# Antibody Fv variants against a bacterial transporter

The target is a bacterial transporter, possibly a single domain of it: MSEKQSADPMHGMTLEKILQALVEHFGWPELGRRIAIRCFNHEPSIKSSLVFLRRTPWARSQVEALFVEMKTRPQRPAAKDERPRLFVPKPR

Starting Fv, numbered sequentially along each chain: VH: EVQLVQSGAEVKKPGESLKISCKGSGYTFTKYWMGWVRQMPGKGLEWMGYINPSVGLTRYSEKFKVQVTISADKSISTAYLQWSSLKASDTAMYYCARNQKIEGRSPTFAVWGQGTLVTVSS VL: DIVMTQTPLSLSVTPGQPASISCRSSQSLLDDFGDSPLHWYLQKPGQSPQLLIYEASNRFSGVPDRFSGSGSGTDFTLKISRVEAEDVGVYYCMQNLGESWTFGQGTKVEIK

Here is the predicted structure of the unmutated complex.
């Protein structure tokens, strides 16, 4: 993906480093809530997510956007315990 | 009601610049991508690119990435498509379209503007 | 770029009869989860495009159940079980797997 030259928080960052930073900051449950893609919500891992993201430009764009958002404004610590559980069926 | 309202038709000469707009309403502008699609007279649809207006990140079709600039002003919920130097071959209808978020699925263009007809002639 | 080829380019249908439109991609659209990011749009005369089917087979909200999509990999089909007058227009398939998103060339549907 080509970007215009600017003061870019992603400068020098690989996709792997971006994802690692997001997981470290948010944790998988909160990351999966913010970016609702299957690899973040079904048995998530860095390895499996990178495979998907490298082949899926629209998902990669979401990941990159969240990373820029994280770097350009204050972020809360990792999400609180009230987060929804992943893959738990909703009650009827 | 979600609406995308585009700026009016344009008649221009080759070499002139142009910036057309797409204003979104009825939703949180920064939570959705805004794409641009070209339709040349009597022809089909061509994806040009999109912007994530929250952070200004863009993706372009390779065909269009040096031809146009996609931008947004989130304070007025407006996306833009801009040419620095128009050509006669830029004569077309231009649509903006907002994605629909469907959990676990690829994005799709579900809400469309009414189109902006751009005519470039000597 | 992934090339999307539609057939036929034009068809004329008696009201109440079925119609079928084929879309073929130059490479497989099967993603890592078994889904195909292949979508169908209708552009009615003088109107903006509207989404009909997303990810090969899912009807978008408000789309009548006479519209159905099927296929995976490289071969996809849109079917209209009973064509109505309001279904007139140009149908496009579109893929968004690749770096550039591409549309098919369109299929014009007319009532005869």
């Amino acid at each position: 993906m080509s970007e215009k030259q600017s003061a870019d928080p992603m400068h020098g960052m690989t996709l792997e480093k971006i994802l690692q930073a997001l997981v470290e900051h948010f944790g998988w449950p909160e990351l999966g809530r913010r970016i609702a893609i299957r690899c973040f919500n079904h048995e998530p891992s860095i390895k499996s997510s990178l495979v998907f993201l490298r082949r899926t430009p629209w998902a990669r764009s979401q990941v990159e956007a969240l990373f820029v958002e994280m770097k350009t404004r204050p972020q809360r610590p990792a999400a609180k315990d009230e987060r929804p559980r992943l893959f738990v069926p909703k009650p009827r | 009601e979600v609406q995308l309202v585009q700026s009016g038709a344009e008649v221009k000469k080759p070499g002139e610049s142009l910036k057309i707009s797409c204003k979104g309403s009825g939703y949180t502008f920064t939570k959705y991508w805004m794409g641009w699609v070209r339709q040349m007279p009597g022809k089909g649809l061509e994806w040009m690119g999109y912007i994530n207006p929250s952070v200004g990140l863009t993706r372009y079709s390779e065909k269009f990435k040096v031809q146009v600039t996609i931008s947004a002003d989130k304070s007025i919920s407006t996306a833009y498509l801009q040419w620095s130097s128009l050509k006669a071959s830029d004569t077309a209808m231009y649509y903006c379209a907002r994605n629909q978020k469907i959990e676990g699925r690829s994005p799709t263009f579900a809400v469309w503007g009414q189109g902006t007809l751009v005519t470039v002639s000597s | 770029d992934i090339v999307m080829t539609q057939t036929p380019l034009s068809l004329s249908v008696t009201p109440g009869q079925p119609a079928s439109i084929s879309c073929r991609s130059s490479q497989s659209l099967l993603d890592d989860f078994g889904d195909s990011p292949l979508h169908w749009y209708l552009q009615k005369p003088g109107q903006s495009p509207q989404l009909l089917i997303y990810e090969a087979s899912n009807r978008f909200s408000g789309v009548p159940d006479r519209f159905s999509g099927s296929g995976s990999g490289t071969d996809f089909t849109l079917k209209i079980s009973r064509v109505e007058a309001e279904d007139v227009g140009v149908y496009y398939c579109m893929q968004n797997l690749g770096e550039s998103w591409t549309f098919g060339q369109g299929t014009k549907v007319e009532i005869k």

All structures and outcomes below are computed predictions, plausible but unchecked by experiment.

## 1. Heavy G104F

Heavy G104F, in CDR-H3, is expected to enhance affinity over the starting design. The glycine backbone hydrogen-bonds to target Ala36 and Arg38. Phenylalanine keeps the Ala36 bond, loses the other, and packs against target Ala36, Ile37, Arg38 and Asn41, where a loop meets a helix. The surface buried by the ring probably outweighs the lost bond. This variant becomes the current lead.

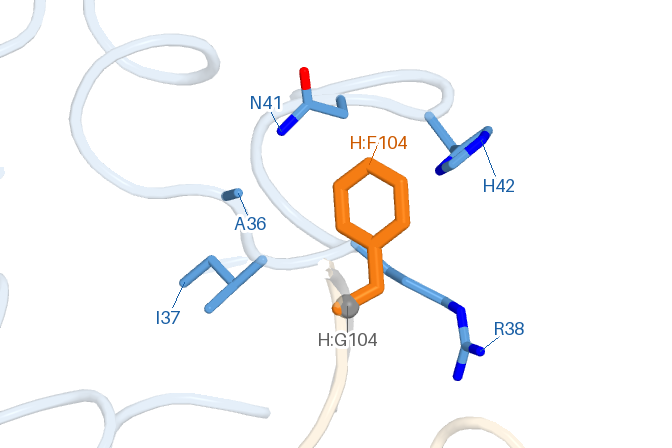
Heavy G104F, with the old residue in gray, the new side chain in orange, and target Ala36, Ile37, Arg38 and Asn41 in blue. These views use one predicted model apiece and draw its polar contacts as dashes; a bond that most other predictions lack is treated as absent in the text.

## 2. Light D35R and G98I

Together, light D35R and G98I are expected to reduce affinity sharply. In the current lead, light Asp35 forms a salt bridge with target Arg38, while light Gly98 only grazes target Pro57. The variant has no reliable placement on the target. Turning a salt bridge into a pair of positive charges is a plausible cause, though the isoleucine may contribute.

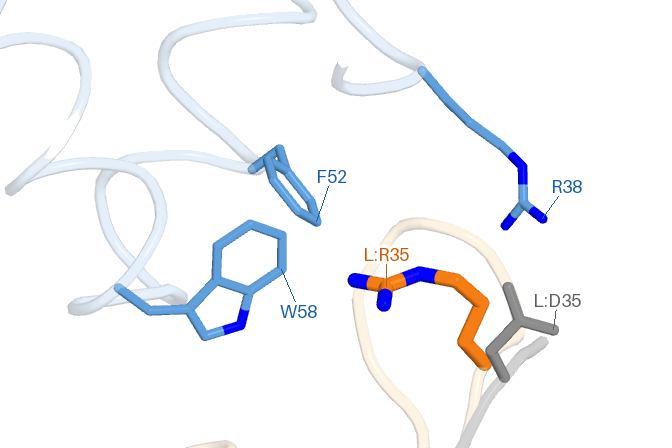
Light D35R superimposed on the current lead's pose, with target Arg38, Phe52 and Trp58.

## 3. Light F33K

Reduced affinity is expected from light F33K, in CDR-L1. The phenylalanine lies against target Arg38, Cys39 and Phe52, whereas the lysine variant's binding geometry is uncertain. Lysine lacks a flat aromatic face and would bring positive charge near target Arg38, either of which could hurt.

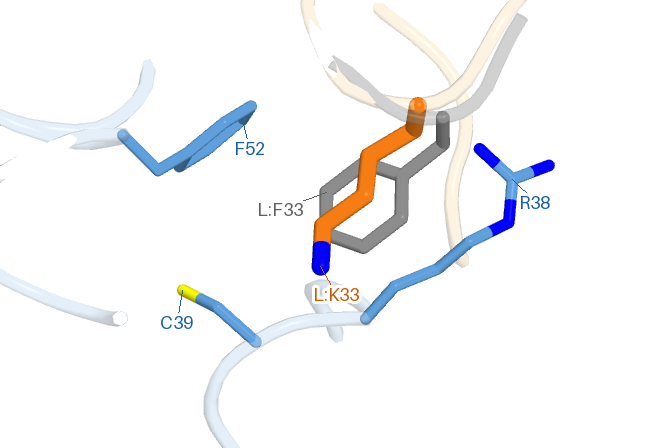
Light F33K beside target Arg38, Cys39 and Phe52.

## 4. Light F33A and L97F

Light F33A with L97F is expected to reduce affinity greatly. Alanine removes the ring that covers target Arg38, Cys39 and Phe52. Phenylalanine adds bulk where light Leu97 only brushes target Arg55 and Pro57. No dependable complex emerges, and the two effects cannot be separated.

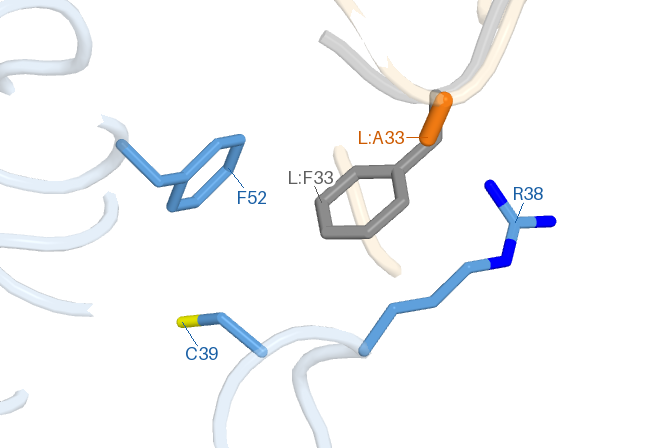
Light F33A overlaid on the current lead's pose, near target Arg38, Cys39 and Phe52.

## 5. Heavy F104P and light D35N

A large reduction in affinity is expected when heavy F104P accompanies light D35N. The new contacts are unresolved, but chemistry suggests two costs. Proline restricts a backbone that hydrogen-bonds to target Ala36, and it gives up the aromatic packing. Neutral asparagine cannot keep the salt bridge to target Arg38.

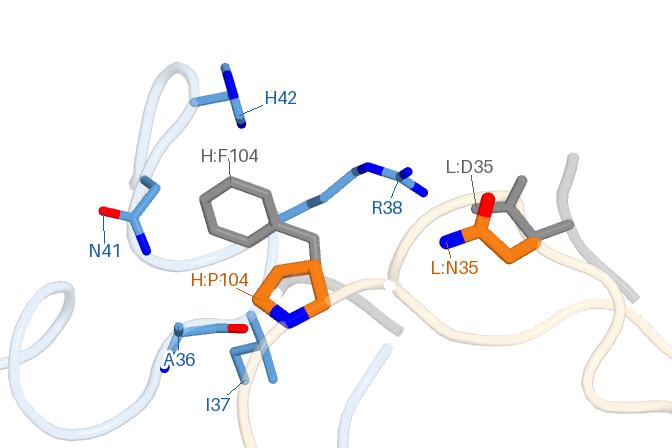
Heavy F104P and light D35N placed on the current lead's pose, with target Ala36, Ile37, Arg38 and Asn41.

## 6. Heavy F104L

Heavy F104L is expected to reduce affinity strongly. Leucine is hydrophobic too, yet the model cannot position this variant with confidence. A branched side chain may fit poorly around target Ala36 to Arg38, where a flat ring lies well. Lost packing alone is an incomplete explanation, since glycine supports a defined complex with no side chain at all.

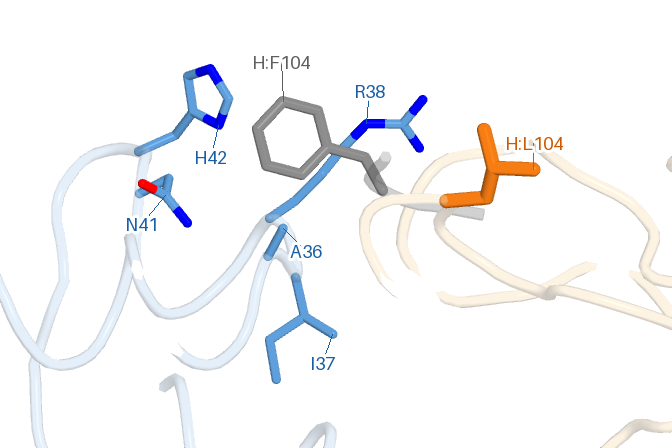
Heavy F104L superimposed on the current lead's pose, beside target Ala36, Ile37, Arg38 and Asn41.

## 7. Light F33W and G98L

Pairing light F33W with G98L is expected to reduce affinity substantially. Both add volume, the first against target Arg38, Cys39 and Phe52, the second near target Pro57. The resulting pose is unreliable. Crowding or lost glycine flexibility in CDR-L3 could be responsible, but neither replacement is isolated.

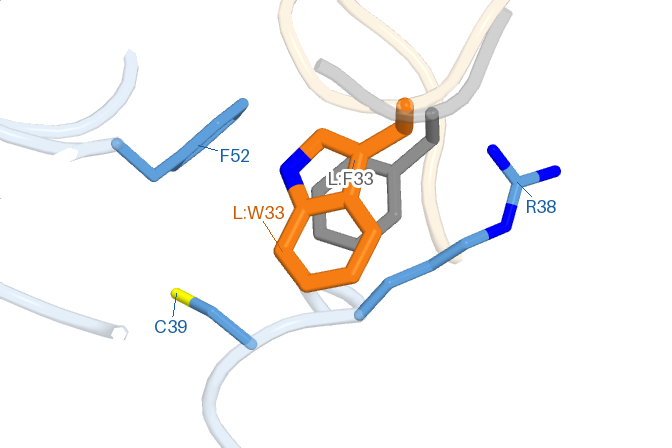
Light F33W overlaid on the current lead's pose, with target Arg38, Cys39 and Phe52.

## 8. Heavy Y50E

For heavy Y50E, in CDR-H2, the expectation is much reduced affinity. The tyrosine both hydrogen-bonds to and rests against Ser61 on a target helix. With glutamate, no convincing pose is found. The shorter, charged side chain probably cannot reproduce that contact and would be costly to bury.

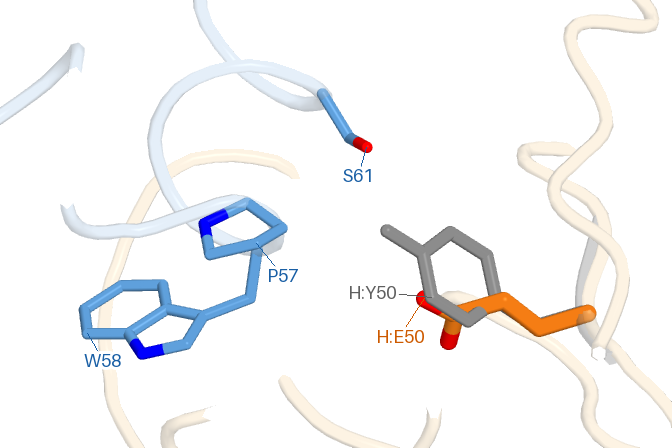
Heavy Y50E placed on the current lead's pose, near target Pro57, Trp58 and Ser61.

## 9. Heavy F104L and light F33Y

Heavy F104L plus light F33Y is expected to reduce affinity severely. Both original rings touch target Arg38, and the variant's contacts cannot be assigned. Heavy F104L causes a large predicted loss by itself in variant 6, so this result says little about the tyrosine.

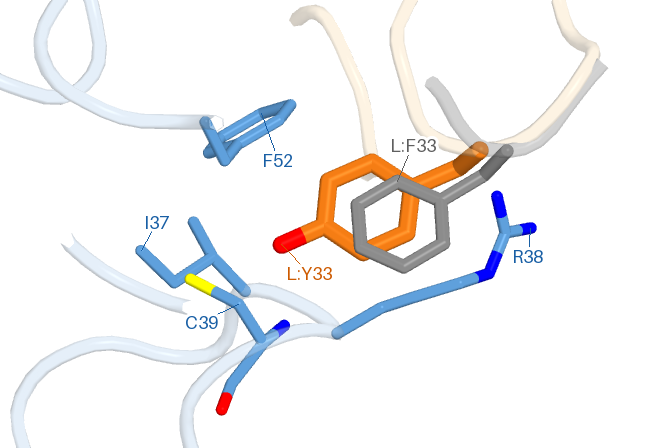
Light F33Y superimposed on the current lead's pose, with target Ile37, Arg38, Cys39 and Phe52.

## 10. Light N96W

Light N96W, in CDR-L3, is expected to reduce affinity by a wide margin. The asparagine makes only glancing contact with target Trp58, and tryptophan leaves the pose undetermined. A sparse contact need not mean there is room for a large ring.

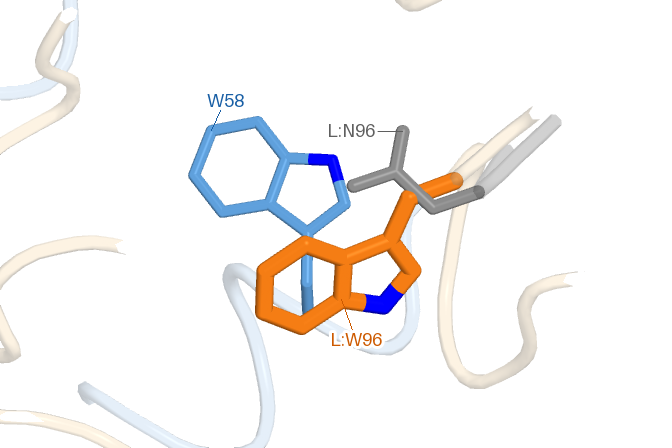
Light N96W overlaid on the current lead's pose, beside target Trp58.

## 11. Light F33Y and P37Y

Together, light F33Y and P37Y are expected to enhance affinity greatly. Light Tyr33 preserves the packing on target Arg38, Cys39 and Phe52. Light Pro37 has no consistent target contact, whereas Tyr37 reaches target Thr56 and Trp58. Light Asp31 also gains contact with target Phe52. The added packing suggests a role for light Tyr37, although the replacements arrive together. Both are carried forward in the current lead.

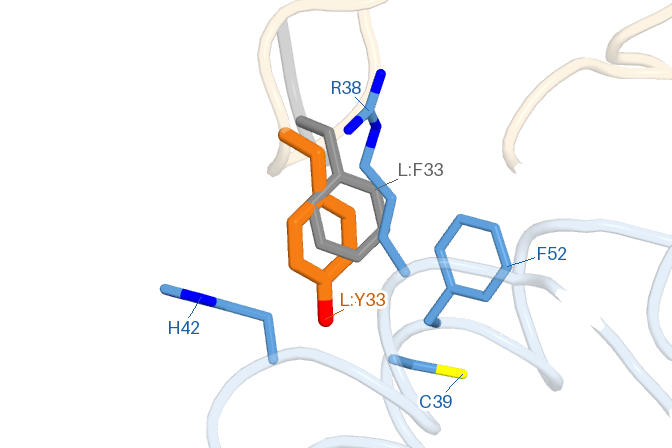
Light F33Y beside target Arg38, Cys39, His42 and Phe52.

## 12. Light Y37Q

Sharply reduced affinity is expected from light Y37Q. Glutamine does not maintain the contacts with target Thr56 and Trp58, and light Asp31 leaves target Phe52. Light Asp32 gains packing on target Arg55 and light Tyr33 hydrogen-bonds to the target Cys39 backbone, but these do not compensate. The ring at light 37 appears important, perhaps also for positioning CDR-L1.

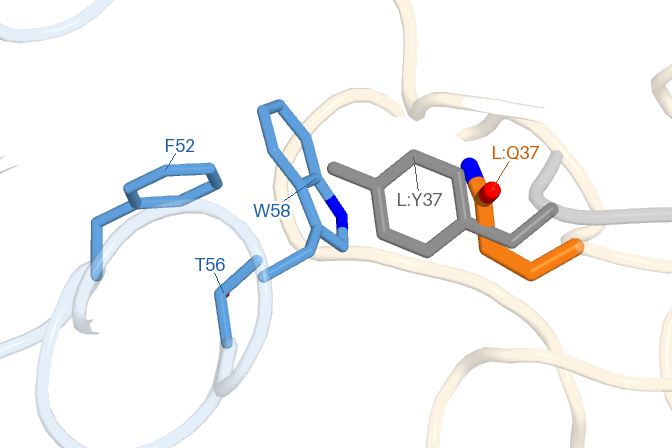
Light Y37Q with target Phe52, Thr56 and Trp58.

## 13. Light Y33N

Light Y33N is expected to reduce affinity greatly. Asparagine still touches target Arg38 but loses Cys39 and Phe52. The pose shifts, and light Asp31 parts from target Phe52, while light Tyr37 gains a hydrogen bond to target Trp58. A small polar side chain seems unable to seat the loop as a ring does.

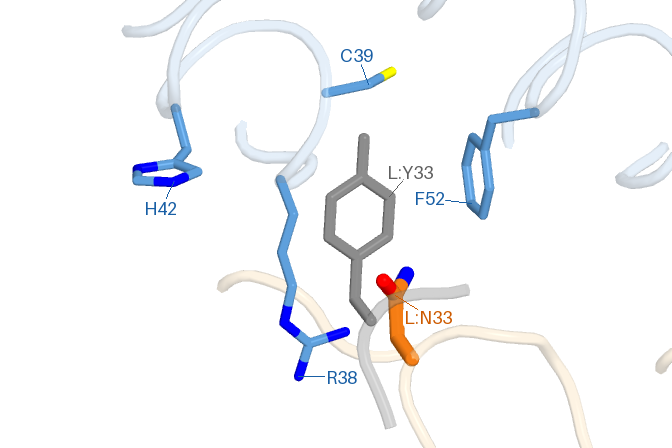
Light Y33N near target Arg38, Cys39, His42 and Phe52.

## 14. Light Y33W

Light Y33W is expected to leave affinity about unchanged. Like asparagine, tryptophan retains only target Arg38. Light Asp31 loses target Phe52 and heavy Leu57 loses target Ser61, while the heavy Phe104 backbone gains a hydrogen bond to target Arg38. Aromatic bulk or that bond may compensate, but the contacts do not fully explain the contrast with asparagine. The current lead keeps tyrosine.

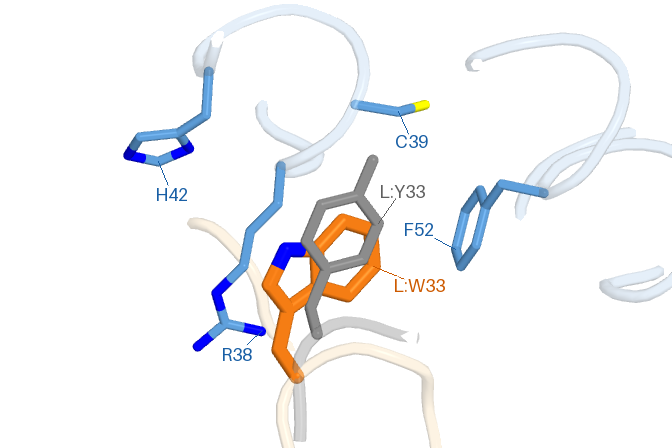
Light Y33W with target Arg38, Cys39, His42 and Phe52.

## 15. Heavy N52I

Enhanced affinity is expected from heavy N52I, in CDR-H2. Asparagine scarcely reaches target Ala65, whereas isoleucine packs against target Ser61 and Ala65, one helical turn apart. Heavy Leu57 gives up its own contact with that alanine. A nonpolar branch probably covers these small helix residues better than an amide. This variant becomes the current lead.

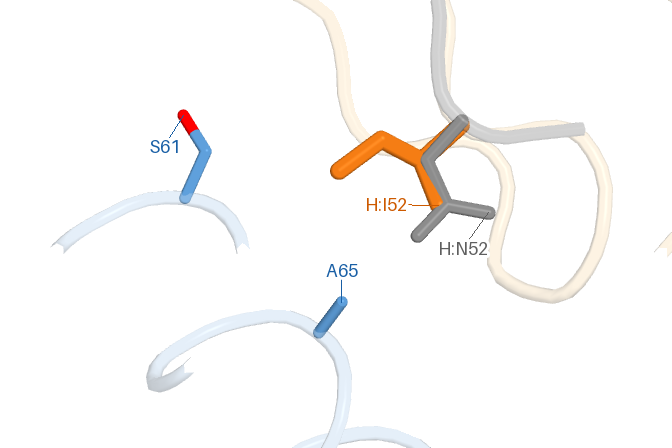
Heavy N52I beside target Ser61 and Ala65.

## Final design

Variant 15 ranks best overall, with predicted affinity far above that of the start. It carries heavy N52I and G104F, and light F33Y and P37Y.

Final Fv: VH: EVQLVQSGAEVKKPGESLKISCKGSGYTFTKYWMGWVRQMPGKGLEWMGYIIPSVGLTRYSEKFKVQVTISADKSISTAYLQWSSLKASDTAMYYCARNQKIEFRSPTFAVWGQGTLVTVSS VL: DIVMTQTPLSLSVTPGQPASISCRSSQSLLDDYGDSYLHWYLQKPGQSPQLLIYEASNRFSGVPDRFSGSGSGTDFTLKISRVEAEDVGVYYCMQNLGESWTFGQGTKVEIK

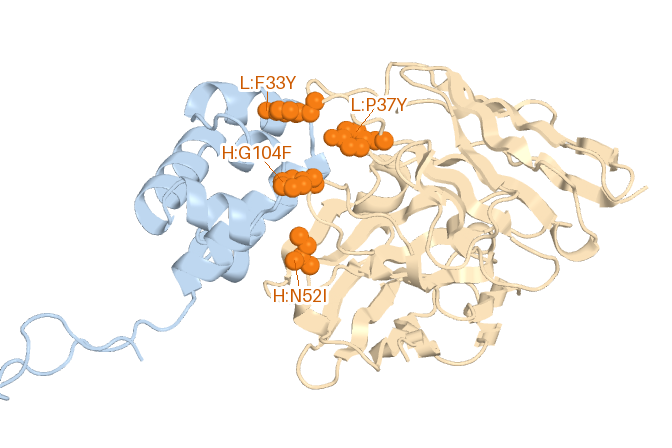
The final complex, with the target in pale blue, the binder in pale orange and side chains that differ from the start as orange spheres.

## What the predictions favor

Around target Arg38 and Phe52, the predictions favor aromatic packing flanked by acids. Phenylalanine is the best residue tried at heavy 104. Light 33 suits a ring, with tyrosine and tryptophan about equal when light Tyr37 is present. Light Asp35, Asp32 and Glu99 pair with target Arg38, Arg55 and Arg60 respectively, though none is tested alone.

Along the target helix bearing Trp58, Ser61 and Ala65, the favored residues are tyrosine at light 37, a hydrogen-bonding tyrosine at heavy 50 and nonpolar isoleucine at heavy 52. Heavy Trp33, Val55, Ser106 and Pro107 add packing here but are never varied.

The predictions argue against leucine at heavy 104, glutamate at heavy 50, lysine or asparagine at light 33, glutamine at light 37 and tryptophan at light 96. Removing the acid at light 35, placing proline at heavy 104 and enlarging light 97 or 98 also look risky, although that evidence comes only from paired replacements.